# Design review: a nanobody against a Telluria DUF4019 protein

The starting design was a 117-residue nanobody (VHH), modelled with its binding loops and one framework face against a DUF4019 domain-containing protein from the Telluria group.

Target sequence: MKALSSLVLSAACLFSAAAGAANAPEVDDAQKAAQSWLAVADPGNYASTWDGAAKLFQHGVSKEEWVKALSSLRPGLGQVNSRKLKSGQYSKSLPGLPDGDYVIVQYDTEFEKRAKSIETVTLLREADGAWRVAGYFIN

Starting design: QLQLVESGGGLVQAGGSLRLSCTASGSVSLMGWFRQGPGKEREFVAYIARYGGSTYYADSVKGRFTISRDNAKNTLYLQMNSLKSEDTAVYYCAARRIPLNPGSAVWGKGTRVTVSS

Backbone model:
């Protein structure tokens, strides 16, 4: 893939057509939902982040397990000093998950106690049309 | 490290049945079945939630396949009925140890199902 990506860049007409028809509205909507969800997580309202997550998320991890995980992670990072959108990508499938409408959003995030982090938020469009968080990971 | 072992694949005539099993070496959060047919990309088949008993199926298998799990045994099952030649594939079990990180899925080596007409 990486070698093919280099070769494809030299012949990139096909990529510009796909990008021009890209799911920009879906990525923008999912990105807004991710920001709203992160705004609940940042002050430590971890139970509420579970309540606002997709059913897929809720059925894979209990509220108690989730609160414990975030309480072990986020306080050691301190406050968010900056969060900048790095990428957003739409996909119909993700490894090991059911087919669906997914957006993977990544942020370059500076925490008070860790200057370089990447936050990855996975969003799933649910049957009511709303984008809800189905995953969260910090590198 | 989490390991997944599939079993139950084989050769079966169209209209027949097979039951696949997948045993995980430890507790897993999410489990599902995927398959890859000849010349095709790997596709979703069925998924079962850890909590609440919710199941999800690809449209092509609804009504014919049933997924279940036994959490005490860390075992996932796929009952496949009314098999068709288009169901011929290598069937893979997938599971997650760490909740909801897209890069944390673990895959079995697969079990081959061949449906002859």
């Amino acid at each position: 893939m990486k070698a093919l990506s280099s070769l494809v860049l030299s012949a990139a007409c096909l990529f510009s057509a796909a990008a021009g028809a890209a799911n920009a509205p879906e990525v923008d909507d999912a990105q807004k939902a991710a920001q709203s969800w992160l705004a609940v997580a940042d002050p430590g309202n971890y139970a509420s982040t579970w309540d606002g997550a997709a059913k897929l998320f809720q059925h894979g991890v209990s509220k108690e397990e989730w609160v414990k995980a975030l309480s072990s992670l986020r306080p050691g990072l301190g406050q968010v000093n900056s969060r900048k959108l790095k990428s957003g990508q739409y996909s119909k499938s993700l490894p090991g998950l059911p087919d669906g409408d997914y957006v993977i959003v990544q942020y370059d995030t500076e925490f008070e106690k860790r200057a370089k982090s990447i936050e990855t938020v996975t969003l799933l469009r649910e049957a009511d049309g709303a984008w809800r968080v189905a995953g969260y990971f910090i590198n | 490290q989490l390991q997944l072992v599939e079993s139950g694949g084989g050769l079966v005539q169209a209209g027949g049945s097979l039951r696949l099993s997948c045993t995980a070496s430890g507790s897993v959060s999410l489990m599902g079945w995927f398959r890859q047919g000849p010349g095709k990309e790997r596709e979703f088949v069925a998924y079962i939630a850890r909590y609440g008993g919710s199941t999800y199926y690809a449209d092509s298998v609804k009504g014919r396949f049933t997924i279940s799990r036994d959490n005490a045994k860390n075992t996932l099952y796929l009952q496949m009925n009314s098999l068709k030649s288009e169901d011929t594939a290598v069937y893979y079990c997938a599971a997650r140890r760490i909740p909801l990180n897209p890069g944390s899925a673990v895959w079995g080596k697969g079990t081959r199902v061949t449906v002859s007409s």

Residues are numbered sequentially along each chain, not by an antibody scheme. All structures and outcomes were computed, with each verdict resting on the score of a predicted interface rather than on an experiment.

The binder's CDR1 and CDR2 loops met the target around a helix end at H59 and G60. Binder S29 and L30 lay against G60, while A49, R50, Y51 and S54 gathered around H59. Binder R50 also formed a salt bridge with target E65.

Nearby, the binder's aromatic F34, F44, Y47 and W107 covered the target loop from P95 to D99. In CDR3, binder R96 hydrogen-bonded to the backbone of target P95, and binder P99 and N101 rested on target V61 and F137, respectively.

Each trial was made from, and compared with, the best design so far, called the reference.

## Trial 1: R50→Y/N101→S

The R50→Y/N101→S variant scored far below the starting design. Binder R50 had paired with target E65 and shared a backbone hydrogen bond with H59, while binder N101 had touched target F137. The variant could not be placed reliably, so its contacts were unknown, and neither replacement could be blamed alone.

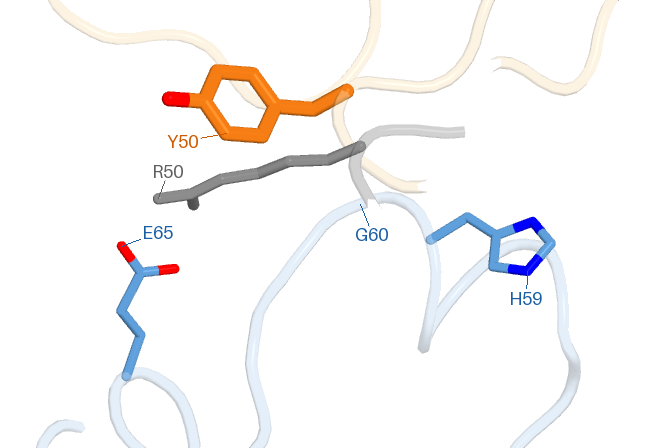
The R50→Y site beside target H59, G60 and E65, with the old side chain in gray, the new one in orange and target residues in blue. Dashes in these pictures mark polar contacts in a single prediction; only those that persist from model to model count as bonds in the text.

## Trial 2: A49→N/S54→T

With A49→N/S54→T, the design was expected to be a much weaker binder. Both CDR2 positions had met target H59, A49 through packing and S54 through a hydrogen bond. Larger side chains may have crowded the histidine, but there was no trustworthy pose to confirm this or separate their effects.

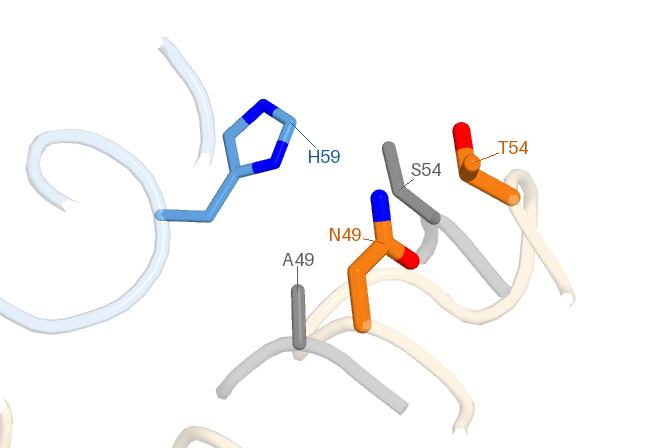
Binder replacements A49→N/S54→T around target H59.

## Trial 3: R50→T/S54→T

The pair R50→T/S54→T was predicted to be beneficial, and the variant became the reference. Binder T50 gave up the salt bridge to target E65, kept the backbone bond to H59 and settled against G60. Binder T54 only grazed H59. Elsewhere, binder Y47 gained contact with target L97, and binder S29 lost its hydrogen bond to G60.

The salt bridge was therefore dispensable in this combination, perhaps because a compact threonine suited the helix end. Neither replacement could take sole credit, although the tolerance of T54 here made N49 the likelier problem in trial 2.

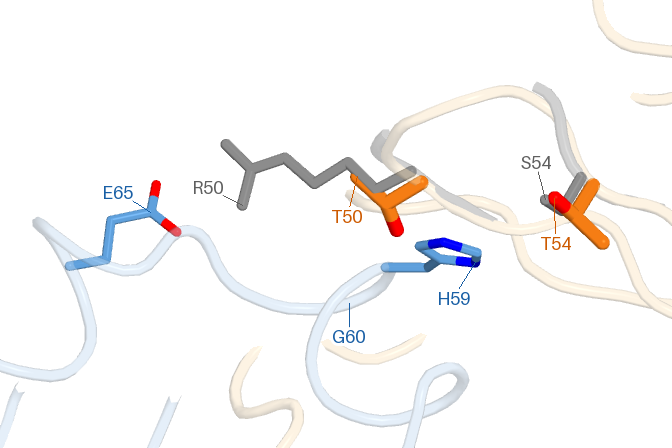
The R50→T/S54→T sites with target H59, G60 and E65.

## Trial 4: R96→I

After R96→I in CDR3, the modelled interaction became much weaker. The arginine had hydrogen-bonded to the backbone of target P95, whereas isoleucine lay against target G96 and L97. A hydrocarbon side chain cannot donate such a bond, which may explain the loss. New contacts from binder S29 and L30 to target G60 did not compensate.

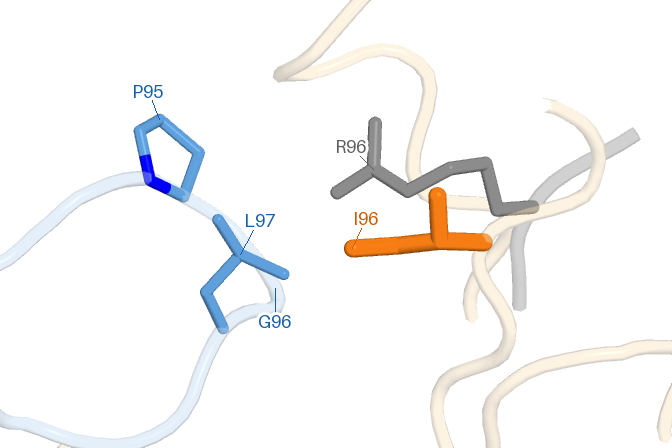
Binder R96→I beside target P95, G96 and L97.

## Trial 5: Y56→I/P102→W

The Y56→I/P102→W variant was far inferior by the score. Binder Y56, just past CDR2, had spanned target L56 and P98, but isoleucine reached only P98. In CDR3, P102 had brushed target P95, T122 and F137, while tryptophan pressed against F57, G60, V61 and G135.

The binder shifted, bringing its S29 and L30 against target G60 but separating its Y47 from target L97 and its P99 from target V61. The lost ring at 56, the added bulk at 102 or both could have been responsible.

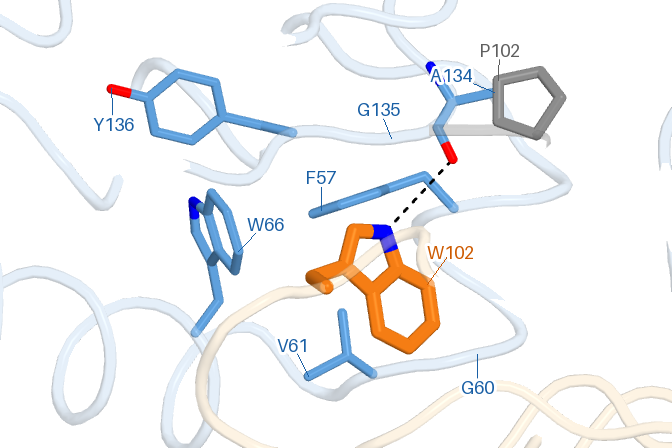
The P102→W site among target F57, G60, V61, W66 and G135, with the old binder laid onto the new pose.

## Trial 6: L30→N

The CDR1 replacement L30→N scored above the reference and was carried forward. The leucine had made no consistent target contact in the reference, and asparagine lightly touched target L56, H59 and G60. Binder S29 regained its hydrogen bond to the G60 backbone, and binder T54 closed against H59. The benefit may have been indirect, with a small polar residue letting its neighbors sit better on the helix end.

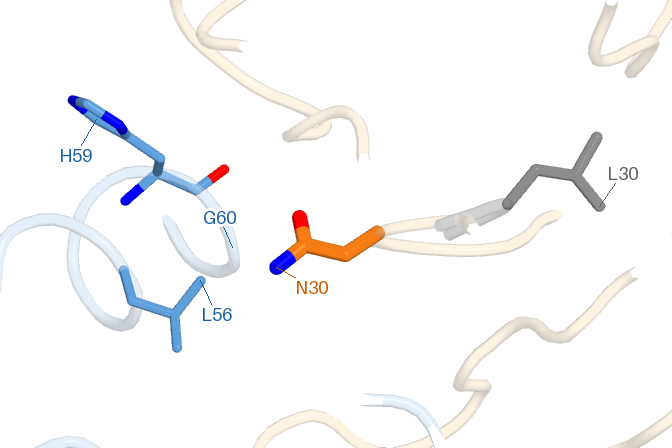
The L30→N site near target L56, H59 and G60, with the old binder superimposed on the new pose.

## Trial 7: Y47→I

With Y47→I, the design was expected to be a weaker binder. The tyrosine, at the edge of CDR2, had bridged L56 on the target helix and L97 and P98 on the target loop. Isoleucine held the loop contacts but missed L56, and binder F34 also parted from L97. The ring's reach seemed to help tie the two surfaces together.

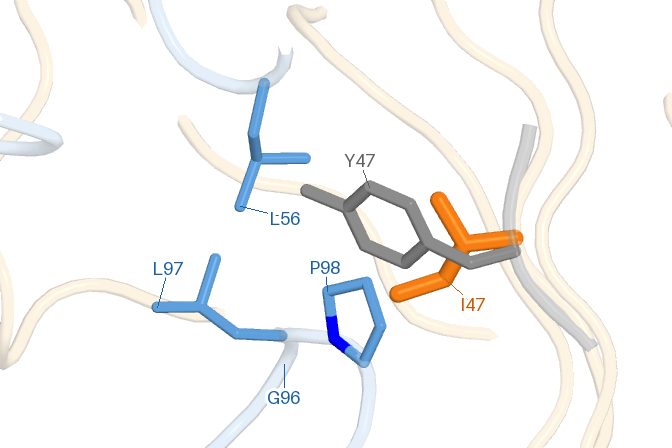
Binder Y47→I with target L56, G96, L97 and P98.

## Trial 8: Y56→W

The replacement Y56→W was predicted to be neutral and was not kept. Tryptophan covered target L56 and P98 as tyrosine had. The pose moved and binder N30 gained a hydrogen bond to the backbone of target L56, without net benefit. Either aromatic ring appeared adequate for this nonpolar patch.

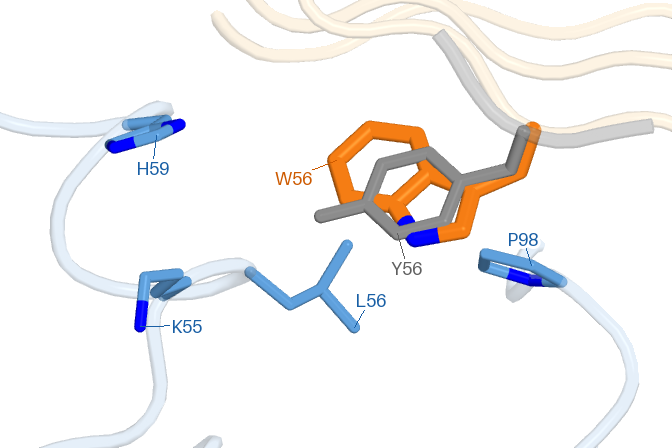
The Y56→W site beside target K55, L56, H59 and P98.

## Trial 9: P102→Y

The P102→Y variant scored about level with the reference, so proline stayed. Where proline had skimmed target P95 and T122, tyrosine lay against L97, T122, A134 and G135 and hydrogen-bonded to the A134 backbone. Binder R96 meanwhile lost contact with target L97. That loss, or the greater flexibility of a loop missing this proline, may have offset the new packing.

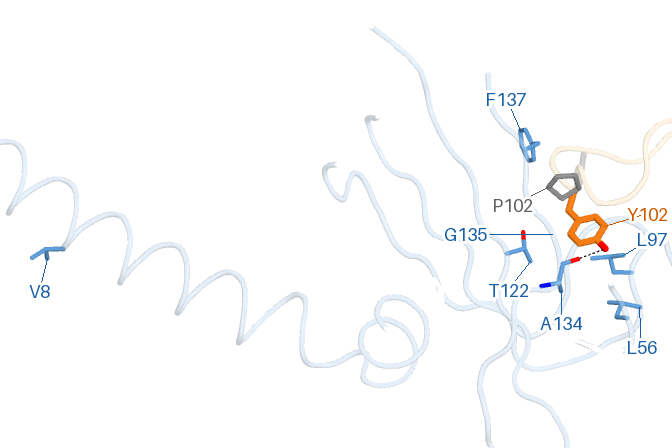
Binder P102→Y among target L97, T122, A134, G135 and F137.

## Trial 10: Y47→T

Making Y47→T left the modelled interaction much weaker. Of the tyrosine's target partners, L56, L97 and P98, threonine retained only P98. The pose changed, and binder F34, T54 and W107 lost their packing against target L97, H59 and G96, respectively. New CDR3 contacts with target F137 and P95 did not make up for this. Being smaller and more polar than isoleucine, threonine probably filled the ring's space even less well.

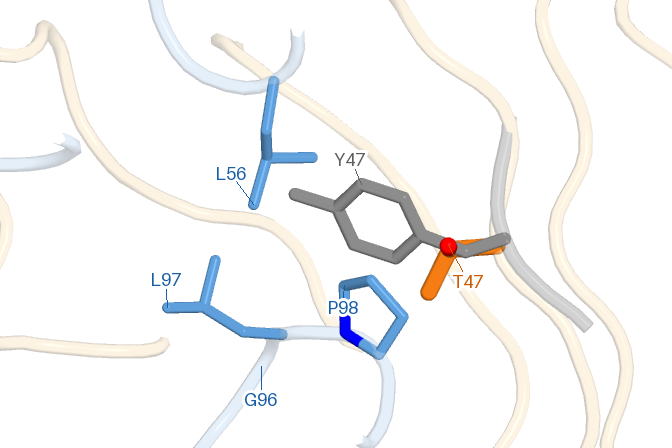
The Y47→T site facing target L56, G96, L97 and P98.

## Trial 11: A94→Q

At the base of CDR3, A94→Q was predicted to be strongly deleterious. Alanine had only just reached target G96, and glutamine made fuller contact with it. However, binder Y47 and R96 both lost target L97, even as binder P102 gained target F137. The longer side chain may have acted as a wedge between the binder and the target loop.

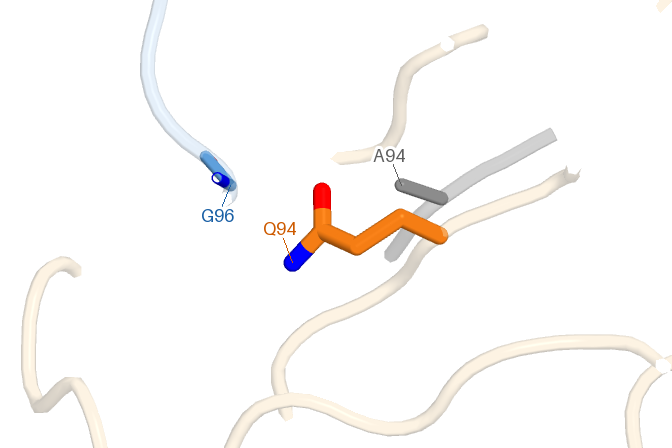
Binder A94→Q next to target G96.

## Trial 12: N30→Q

The N30→Q variant was inferior by the score. Glutamine rested on target G60, in place of asparagine's light contacts with L56, H59 and G60. Binder T50 and A105 gained packing against target G60 and P95, respectively, but binder S29 lost its bond to the G60 backbone. Because the amide group was unchanged, the extra length probably disturbed the fit of CDR1.

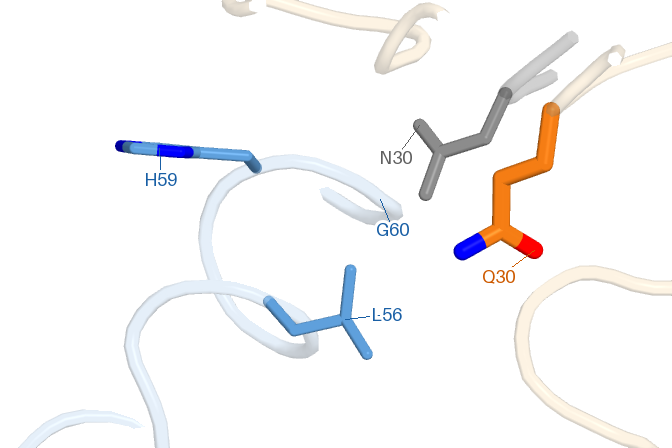
The N30→Q site with target L56, H59 and G60.

## Trial 13: Y47→K

The design carrying Y47→K was expected to be a far weaker binder. No dependable pose emerged to show what became of the tyrosine's contacts with target L56, L97 and P98. A flexible, charged side chain would plausibly suit that nonpolar surface poorly, and like isoleucine and threonine it lacked a broad ring.

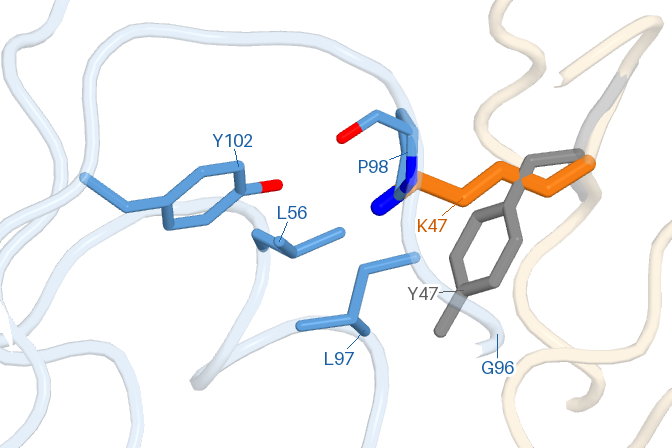
The Y47→K site near target L56, G96, L97 and P98, with the variant laid onto the earlier design's pose.

## Trial 14: G52→R

With G52→R in CDR2, the modelled interaction became much stronger, and this variant took over as the reference. Glycine had made no lasting target contact. Arginine lay against target H59 and formed a backbone-to-backbone hydrogen bond with it, while binder T50 lost its equivalent bond. Binder N30 packed against target G60 and replaced S29 as hydrogen-bond partner to its backbone, and binder Y47 extended to target G96.

No salt bridge appeared, so the gain more likely came from covering H59 and reseating the loops than from charge pairing.

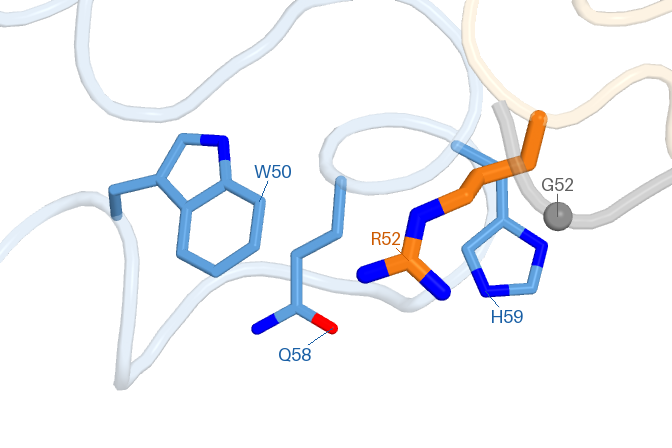
Binder G52→R beside target W50, Q58 and H59.

## Trial 15: P102→T/S104→F

The CDR3 pair P102→T/S104→F left the score essentially unchanged and was not adopted. Binder P102 had rested on target I104 in the new reference, whereas threonine only brushed target F137. Binder position 104 made no stable contact as either serine or phenylalanine. Both positions seemed peripheral, although opposing effects could not be excluded.

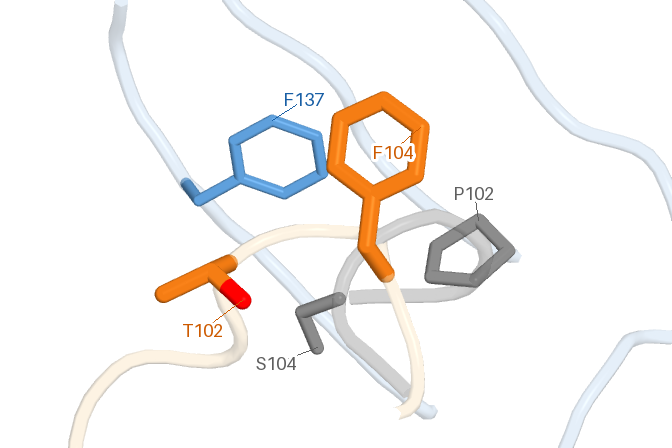
The P102→T/S104→F sites and target F137, with the old binder overlaid on the new pose.

## Trial 16: P102→I

The replacement P102→I was predicted to be neutral, and the reference stood. Isoleucine exchanged the proline's contact with target I104 for one with target G135. As with tyrosine, different packing against the target's strands brought no clear advantage.

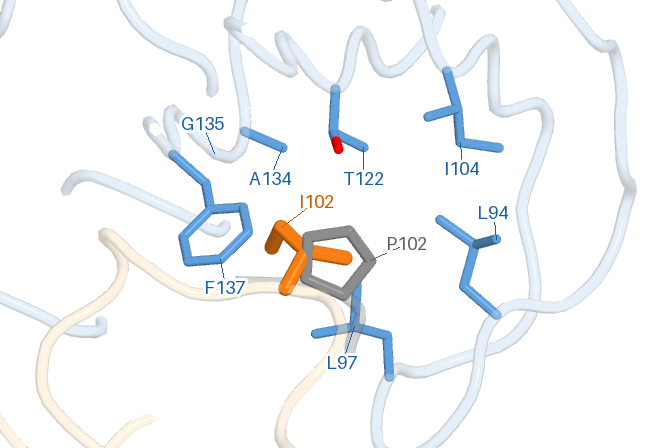
Binder P102→I among target L97, I104, T122, A134, G135 and F137.

## The final design and what the predictions favored

The best design overall came from trial 14. It carried L30→N/R50→T/G52→R/S54→T, had a confidently predicted interface and scored far above the start.

Final design: QLQLVESGGGLVQAGGSLRLSCTASGSVSNMGWFRQGPGKEREFVAYIATYRGTTYYADSVKGRFTISRDNAKNTLYLQMNSLKSEDTAVYYCAARRIPLNPGSAVWGKGTRVTVSS

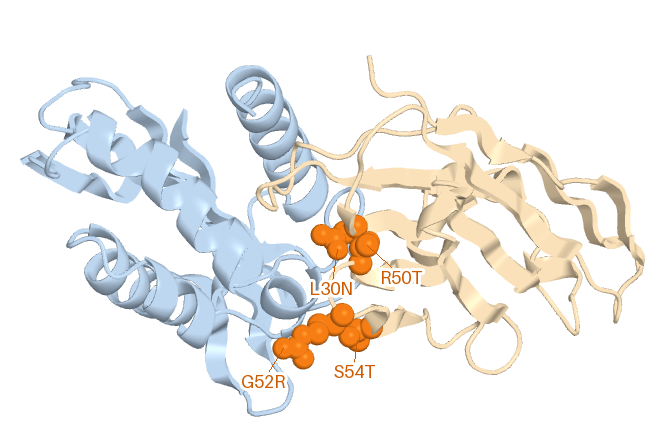
The whole final complex, with the target in pale blue, the binder in pale orange and the side chains that differ from the start as orange spheres.

At target H59 and G60, the predictions favored close packing and hydrogen bonds to the backbone. Arginine at binder 52 gave the clearest gain, joining A49, Y51 and T54 around the histidine. At binder 30, the short polar asparagine was preferred to leucine and glutamine. Threonines at 50 and 54 were supported only as a pair, and the salt bridge to target E65 was not required.

Across target L56 and the P95 to D99 loop, the predictions favored aromatic cover. Binder Y47 outscored every replacement tried, and position 56 accepted tyrosine or tryptophan. Binder F34, F44 and W107 completed this face but were never varied. Beside them, the preferred residues were a small alanine at 94 and a hydrogen-bonding arginine at 96.

Binder position 102 tolerated several side chains without gaining from them. The changes to avoid, by these predictions, were removing the ring at 47, lengthening A94 or N30 to glutamine, and trading R96 for a nonpolar side chain such as isoleucine. The pairs R50→Y/N101→S, A49→N/S54→T and Y56→I/P102→W were also strongly disfavored, though none of their replacements was tested alone.